# Designing a minibinder for a phosphotransferase IIA component

The target is the cellobiose-specific component IIA of the phosphotransferase system from Halobacteroidaceae.

Target sequence: MSQQVNLNKVAFNITLHGGNAKDLAHDALKAAKEGNNERAENLLEEAREEFNKGHEVQSQAMKQDDKEDKVYTNMLLAHAMDHLMAAKSEMVLIEELIELHQKVEG

Starting binder sequence: SSAGEPLSPEAIEEFKEYIADLVDEVIARRLRDGEPLDPNAIFDEVMRLASGALNPPREAIAVLRIAQVLSRKLREVARARRQ

All structures and binding outcomes here come from computed models of the complex, not from measurements.

## Around target Phe12 and Leu76

What does Phe43Leu/Gln68Lys do to the starting binder?

Result: Predicted binding is improved, and this becomes the working design. On binder helix 2, the smaller Leu43 keeps phenylalanine's contacts with target Lys9 and Phe12 but no longer reaches Asn8. On helix 3, Lys68 lies against target Thr15 and His83, where glutamine had no steady partner. Either substitution could account for the gain.

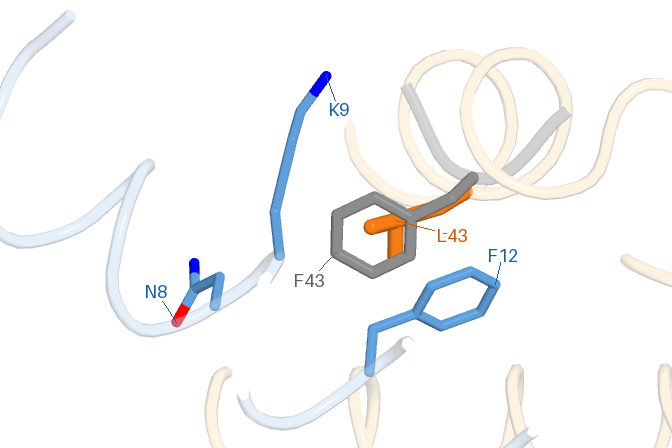
Phe43Leu, with the old side chain in gray, the new one in orange and target Asn8, Lys9 and Phe12 in blue. Only one of the repeated predictions is pictured each time, with dashes for its possible hydrogen bonds; some don't hold up in repeat predictions, and the text doesn't count them.

How does the binder respond to Ile66Val/Ala67Lys in helix 3?

Result: The modelled interaction gets much weaker. Both positions keep their partners, target Phe12 for Val66 and Phe12, Thr15 and Leu16 for Lys67. However, binder Lys68 loses target Thr15 and His83, and binder Leu43 loses target Lys9. A long, charged side chain at 67 may fit poorly against this largely nonpolar patch.

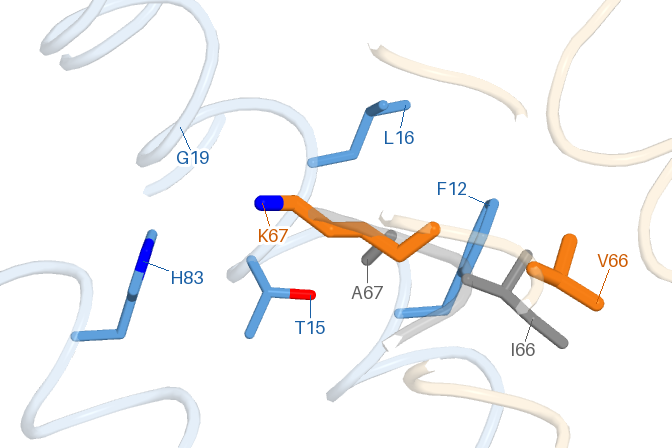
Ile66Val/Ala67Lys near target Phe12, Thr15, Leu16, Gly19 and His83.

What happens with Leu43Ile/Ala60Pro?

Result: This design underperforms badly in silico. Binder Leu43 had touched target Lys9 and Phe12, and binder Ala60 target Leu76, but the new complex is too uncertain for its contacts to be read. Proline and β-branched isoleucine both constrain a helical backbone, which might contribute.

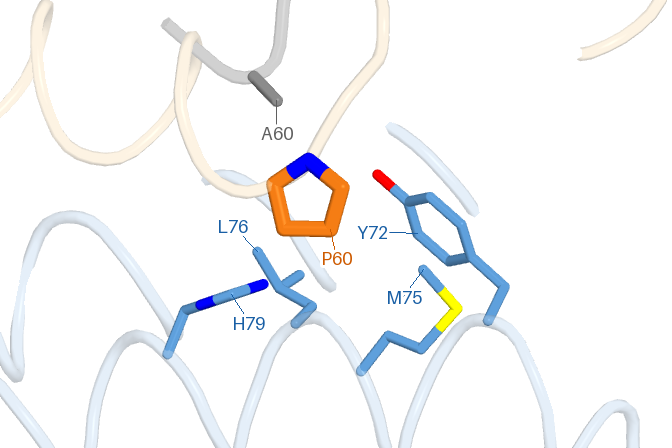
Ala60Pro with target Tyr72, Met75, Leu76 and His79.

What is the effect of Pro57Glu/Ala60Gln, early in helix 3?

Result: The pair is expected to help and joins the working design. Binder position 57 has no lasting target contact before or after, and Gln60 rests on target Leu76 as alanine did. Binder Leu70 gains target Leu16, while binder Leu43 loses target Lys9. These shifts do not clearly explain the improvement.

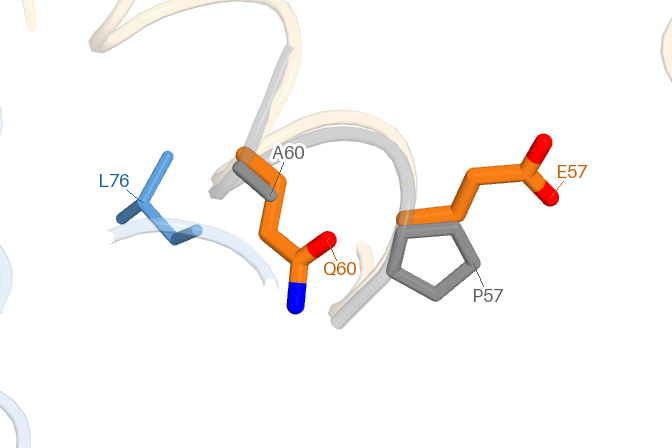
Pro57Glu/Ala60Gln with target Leu76.

## Helix 3 against target Thr15, His83 and Asn8

How does Ile66Val/Lys68Tyr compare with the working design?

Result: Predicted binding is reduced. Binder Val66 still meets target Phe12, but Tyr68 does not take over lysine's contacts with target Thr15 and His83, and binder Leu70 leaves target Leu16. A rigid ring may be unable to follow the path of the flexible lysine.

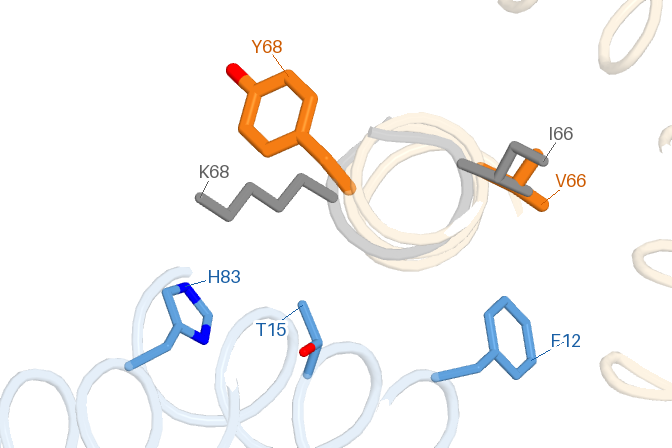
Ile66Val/Lys68Tyr beside target Phe12, Thr15 and His83.

What about the shorter side chains of Leu64Val/Lys68Asn?

Result: They are predicted to weaken binding. Binder Leu64 spans target Thr15, Leu76 and His79, whereas valine reaches only His79. Asn68 merely grazes target Thr15 and His83, and binder Leu70 again loses target Leu16. Reach seems to matter here, though the two effects cannot be separated.

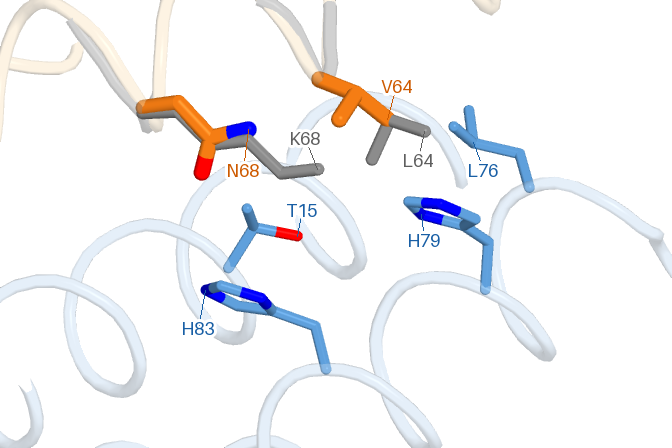
Leu64Val/Lys68Asn with target Thr15, Leu76, His79 and His83.

What follows from Glu59His/Arg72Gln?

Result: The design underperforms in silico. Binder Glu59's hydrogen bond to target Asn8 gives way to simple packing by histidine, and binder Val63 loses touch with that asparagine. Neutral Gln72 cannot replace arginine's salt bridge to target Asp23. Either lost polar interaction could be responsible.

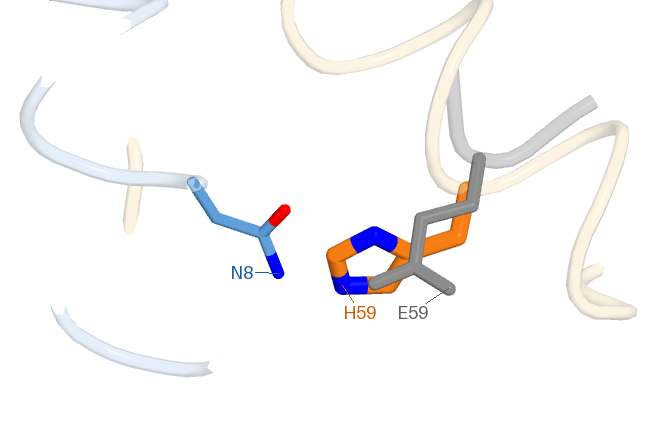
Glu59His next to target Asn8.

## From target Phe12 and Leu16 to Asp27

What does Pro39Met, in binder helix 2, do on its own?

Result: Predicted binding is sharply reduced. Methionine touches target Phe12 and Leu16 just as proline does, and binder Leu43 regains target Lys9, so the contacts do not explain the drop. The longer side chain may be hard to accommodate.

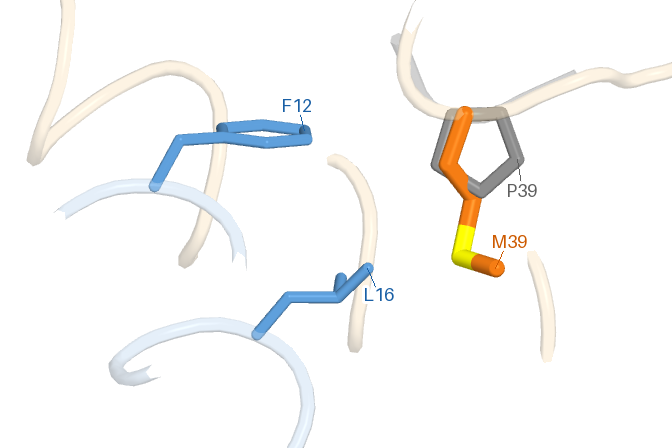
Pro39Met beside target Phe12 and Leu16.

How does Ala67Leu fare?

Result: It is expected to hurt considerably. Leucine keeps alanine's contacts with target Phe12, Thr15 and Leu16. Although binder Asn40 and Leu43 gain packing against target Lys9, binder Glu59 and Val63 lose their interactions with target Asn8, and binder Leu64 loses target Thr15. The extra bulk probably displaces helix 3.

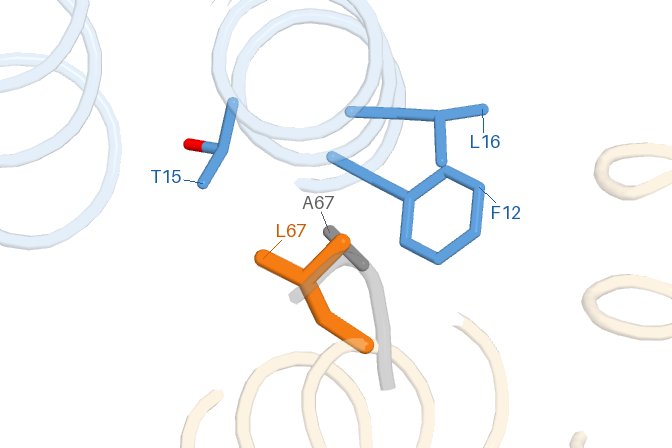
Ala67Leu against target Phe12, Thr15 and Leu16.

And Ala67Ser/Arg79Tyr?

Result: The modelled interaction becomes far weaker. Binder Ser67 touches target Phe12 and Thr15 but not Leu16, and Tyr79 gives up the salt bridge to target Asp27. Binder Leu70 also loses target Leu16, while binder Ser71 trades contact with target Gly19 for a hydrogen bond to Asn20. A hydroxyl in a nonpolar site and the missing charge may both be costly.

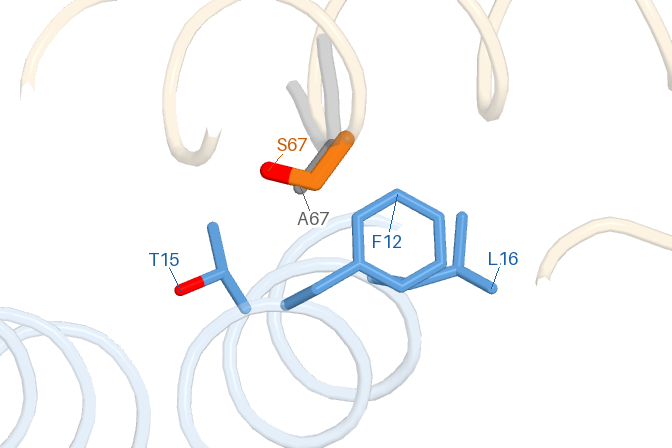
Ala67Ser with target Phe12, Thr15 and Leu16.

What does Ser71Asn/Arg75Tyr change?

Result: The pair is predicted to weaken binding. Binder Asn71 hydrogen-bonds to target Asn20 but lacks serine's contact with Leu16. Binder Tyr75 hydrogen-bonds to target Asp27 in place of arginine's packing against Leu24. Binder Ala67 and Leu70 also lose target Leu16, and binder Lys68 loses target His83, so the new bonds apparently do not repay the lost packing.

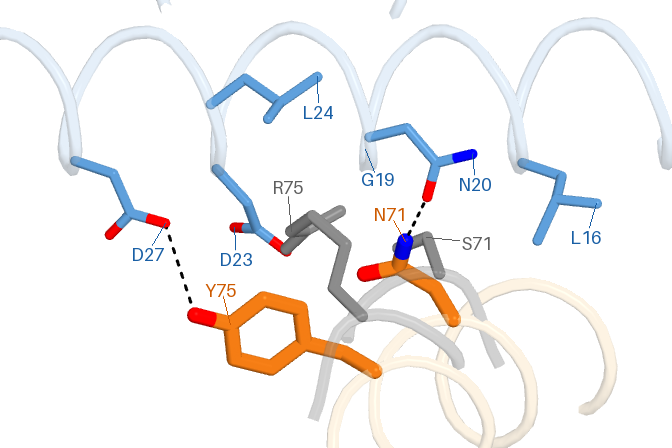
Ser71Asn/Arg75Tyr along target Leu16, Gly19, Asn20, Asp23, Leu24 and Asp27.

## Helix 2 against target Lys9, Phe12 and Leu16

What happens when Pro39Gly removes a side chain?

Result: The modelled interaction gets stronger, and Gly39 enters the working design. Glycine only brushes target Phe12 and Leu16, where proline was in firm contact, and binder Leu43 regains target Lys9. Less bulk or a freer backbone may let helix 2 settle more comfortably.

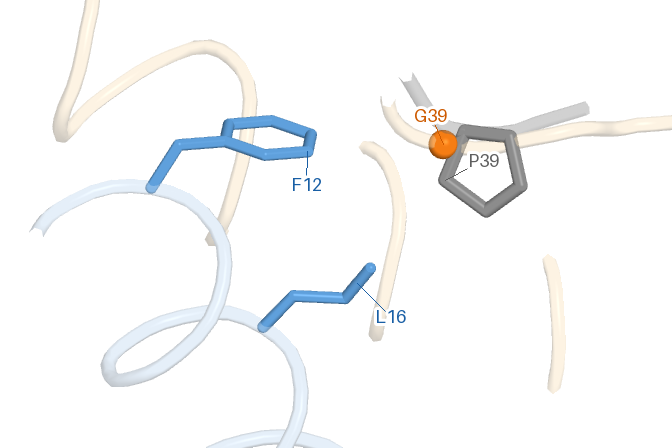
Pro39Gly near target Phe12 and Leu16.

What if Leu43Phe/Gln60Ala restores two starting residues?

Result: Predicted binding is greatly reduced. Binder Phe43 adds target Asn8 to the Lys9 and Phe12 contacts, while Ala60 scarcely reaches glutamine's partner, target Leu76. Binder Val63 and Leu70 pick up target Ala11 and Phe12, respectively, so broader contact need not mean a better fit. At least one of binder Leu43 and Gln60 appears important.

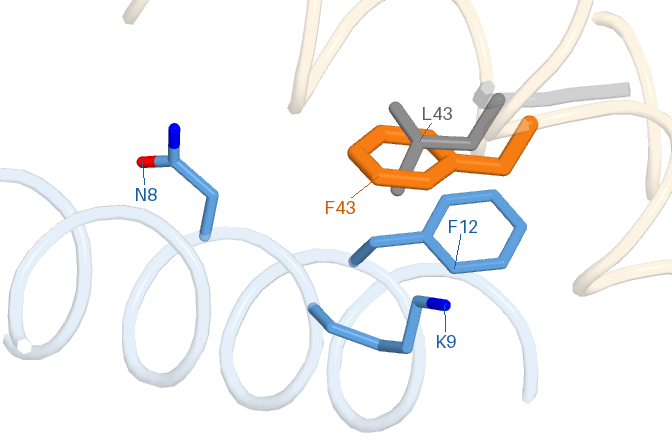
Leu43Phe with target Asn8, Lys9 and Phe12.

How does Gly39His affect the working design?

Result: It is expected to hurt. Histidine makes fuller contact than glycine with target Phe12 and Leu16 and hydrogen-bonds to Asn13. Binder Ser71 meanwhile exchanges packing against target Gly19 and Asn20 for hydrogen bonding to Asn20. The contacts offer no clear cause, but the outcomes for methionine, proline, glycine and histidine together suggest a preference for little bulk at 39.

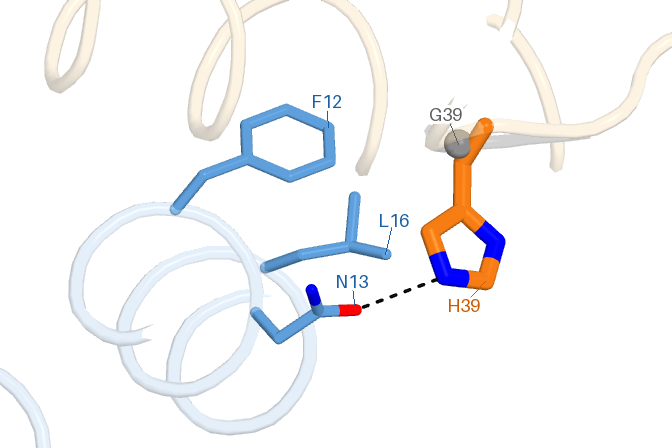
Gly39His beside target Phe12, Asn13 and Leu16.

## The rim at target Asp27, Lys9 and His83

What does Arg79Leu do alone?

Result: The modelled interaction gets weaker. Leucine finds no stable partner where arginine formed a salt bridge with target Asp27, and binder Arg75 loses contact with target Asp23. This acidic patch probably favors a positive charge, consistent with the earlier tyrosine design.

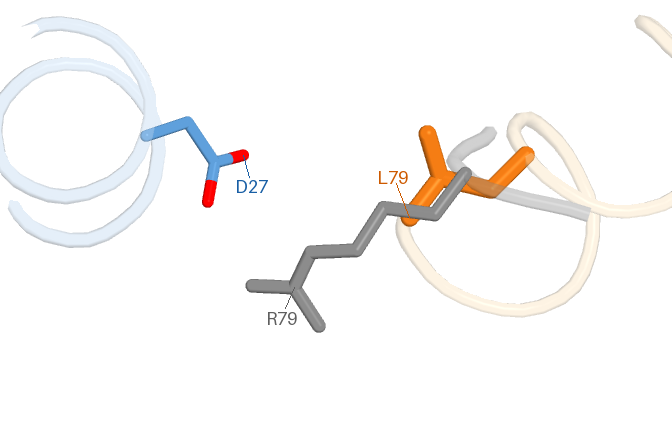
Arg79Leu near target Asp27.

How do the conservative substitutions Leu43Ile/Lys68Arg fare?

Result: They underperform in silico. Binder Ile43 keeps target Lys9 and Phe12, but Arg68 makes only glancing contact with lysine's partners, target Thr15 and His83, and binder Leu64 loses target His79. Since charge and nonpolar character are preserved, shape likely matters at one or both positions.

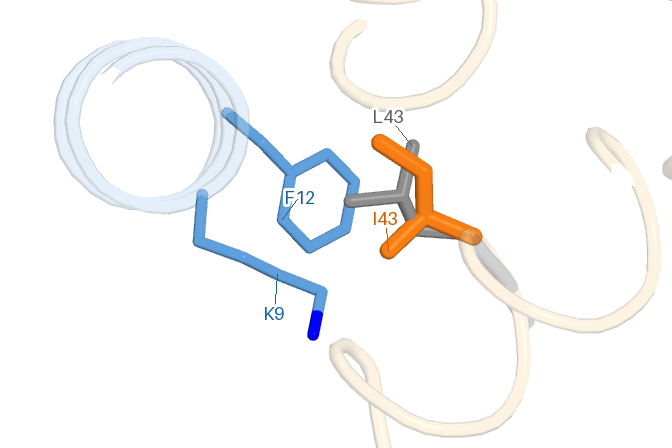
Leu43Ile with target Lys9 and Phe12.

## The whole interface

The best design carries Pro39Gly/Phe43Leu/Pro57Glu/Ala60Gln/Gln68Lys. It far outperforms the starting binder in silico, and its interface is predicted with confidence.

Final binder sequence: SSAGEPLSPEAIEEFKEYIADLVDEVIARRLRDGEPLDGNAILDEVMRLASGALNPEREQIAVLRIAKVLSRKLREVARARRQ

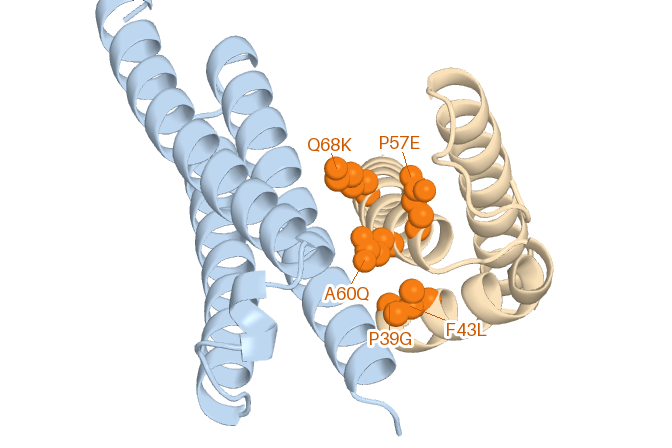
The final complex, with the target in pale blue, the binder in pale orange and side chains that differ from the start as orange spheres.

The predictions favor a close nonpolar fit over target Phe12, Thr15 and Leu16, supplied by binder Leu43, Val63, Ile66, Ala67 and Leu70. Single substitutions support keeping two binder positions small, with glycine at 39 and alanine at 67. Paired substitutions suggest, less directly, that binder Gln60, Leu64 and Lys68 have suitable length and shape to reach target Leu76, His79 and His83.

Around this core, the models favor complementary polar groups. Binder Arg75 and Arg79 pair with target Asp27, and binder Asp44 with target Lys9. Binder Asn40 and Glu59 hydrogen-bond to target Asn13 and Asn8, respectively, though binder positions 40 and 44 were never varied.

The predictions argue against bulk at binder positions 39 and 67, against removing the charge at 79, and, more tentatively, against replacing Leu43 or Lys68 or buying hydrogen bonds at the expense of packing.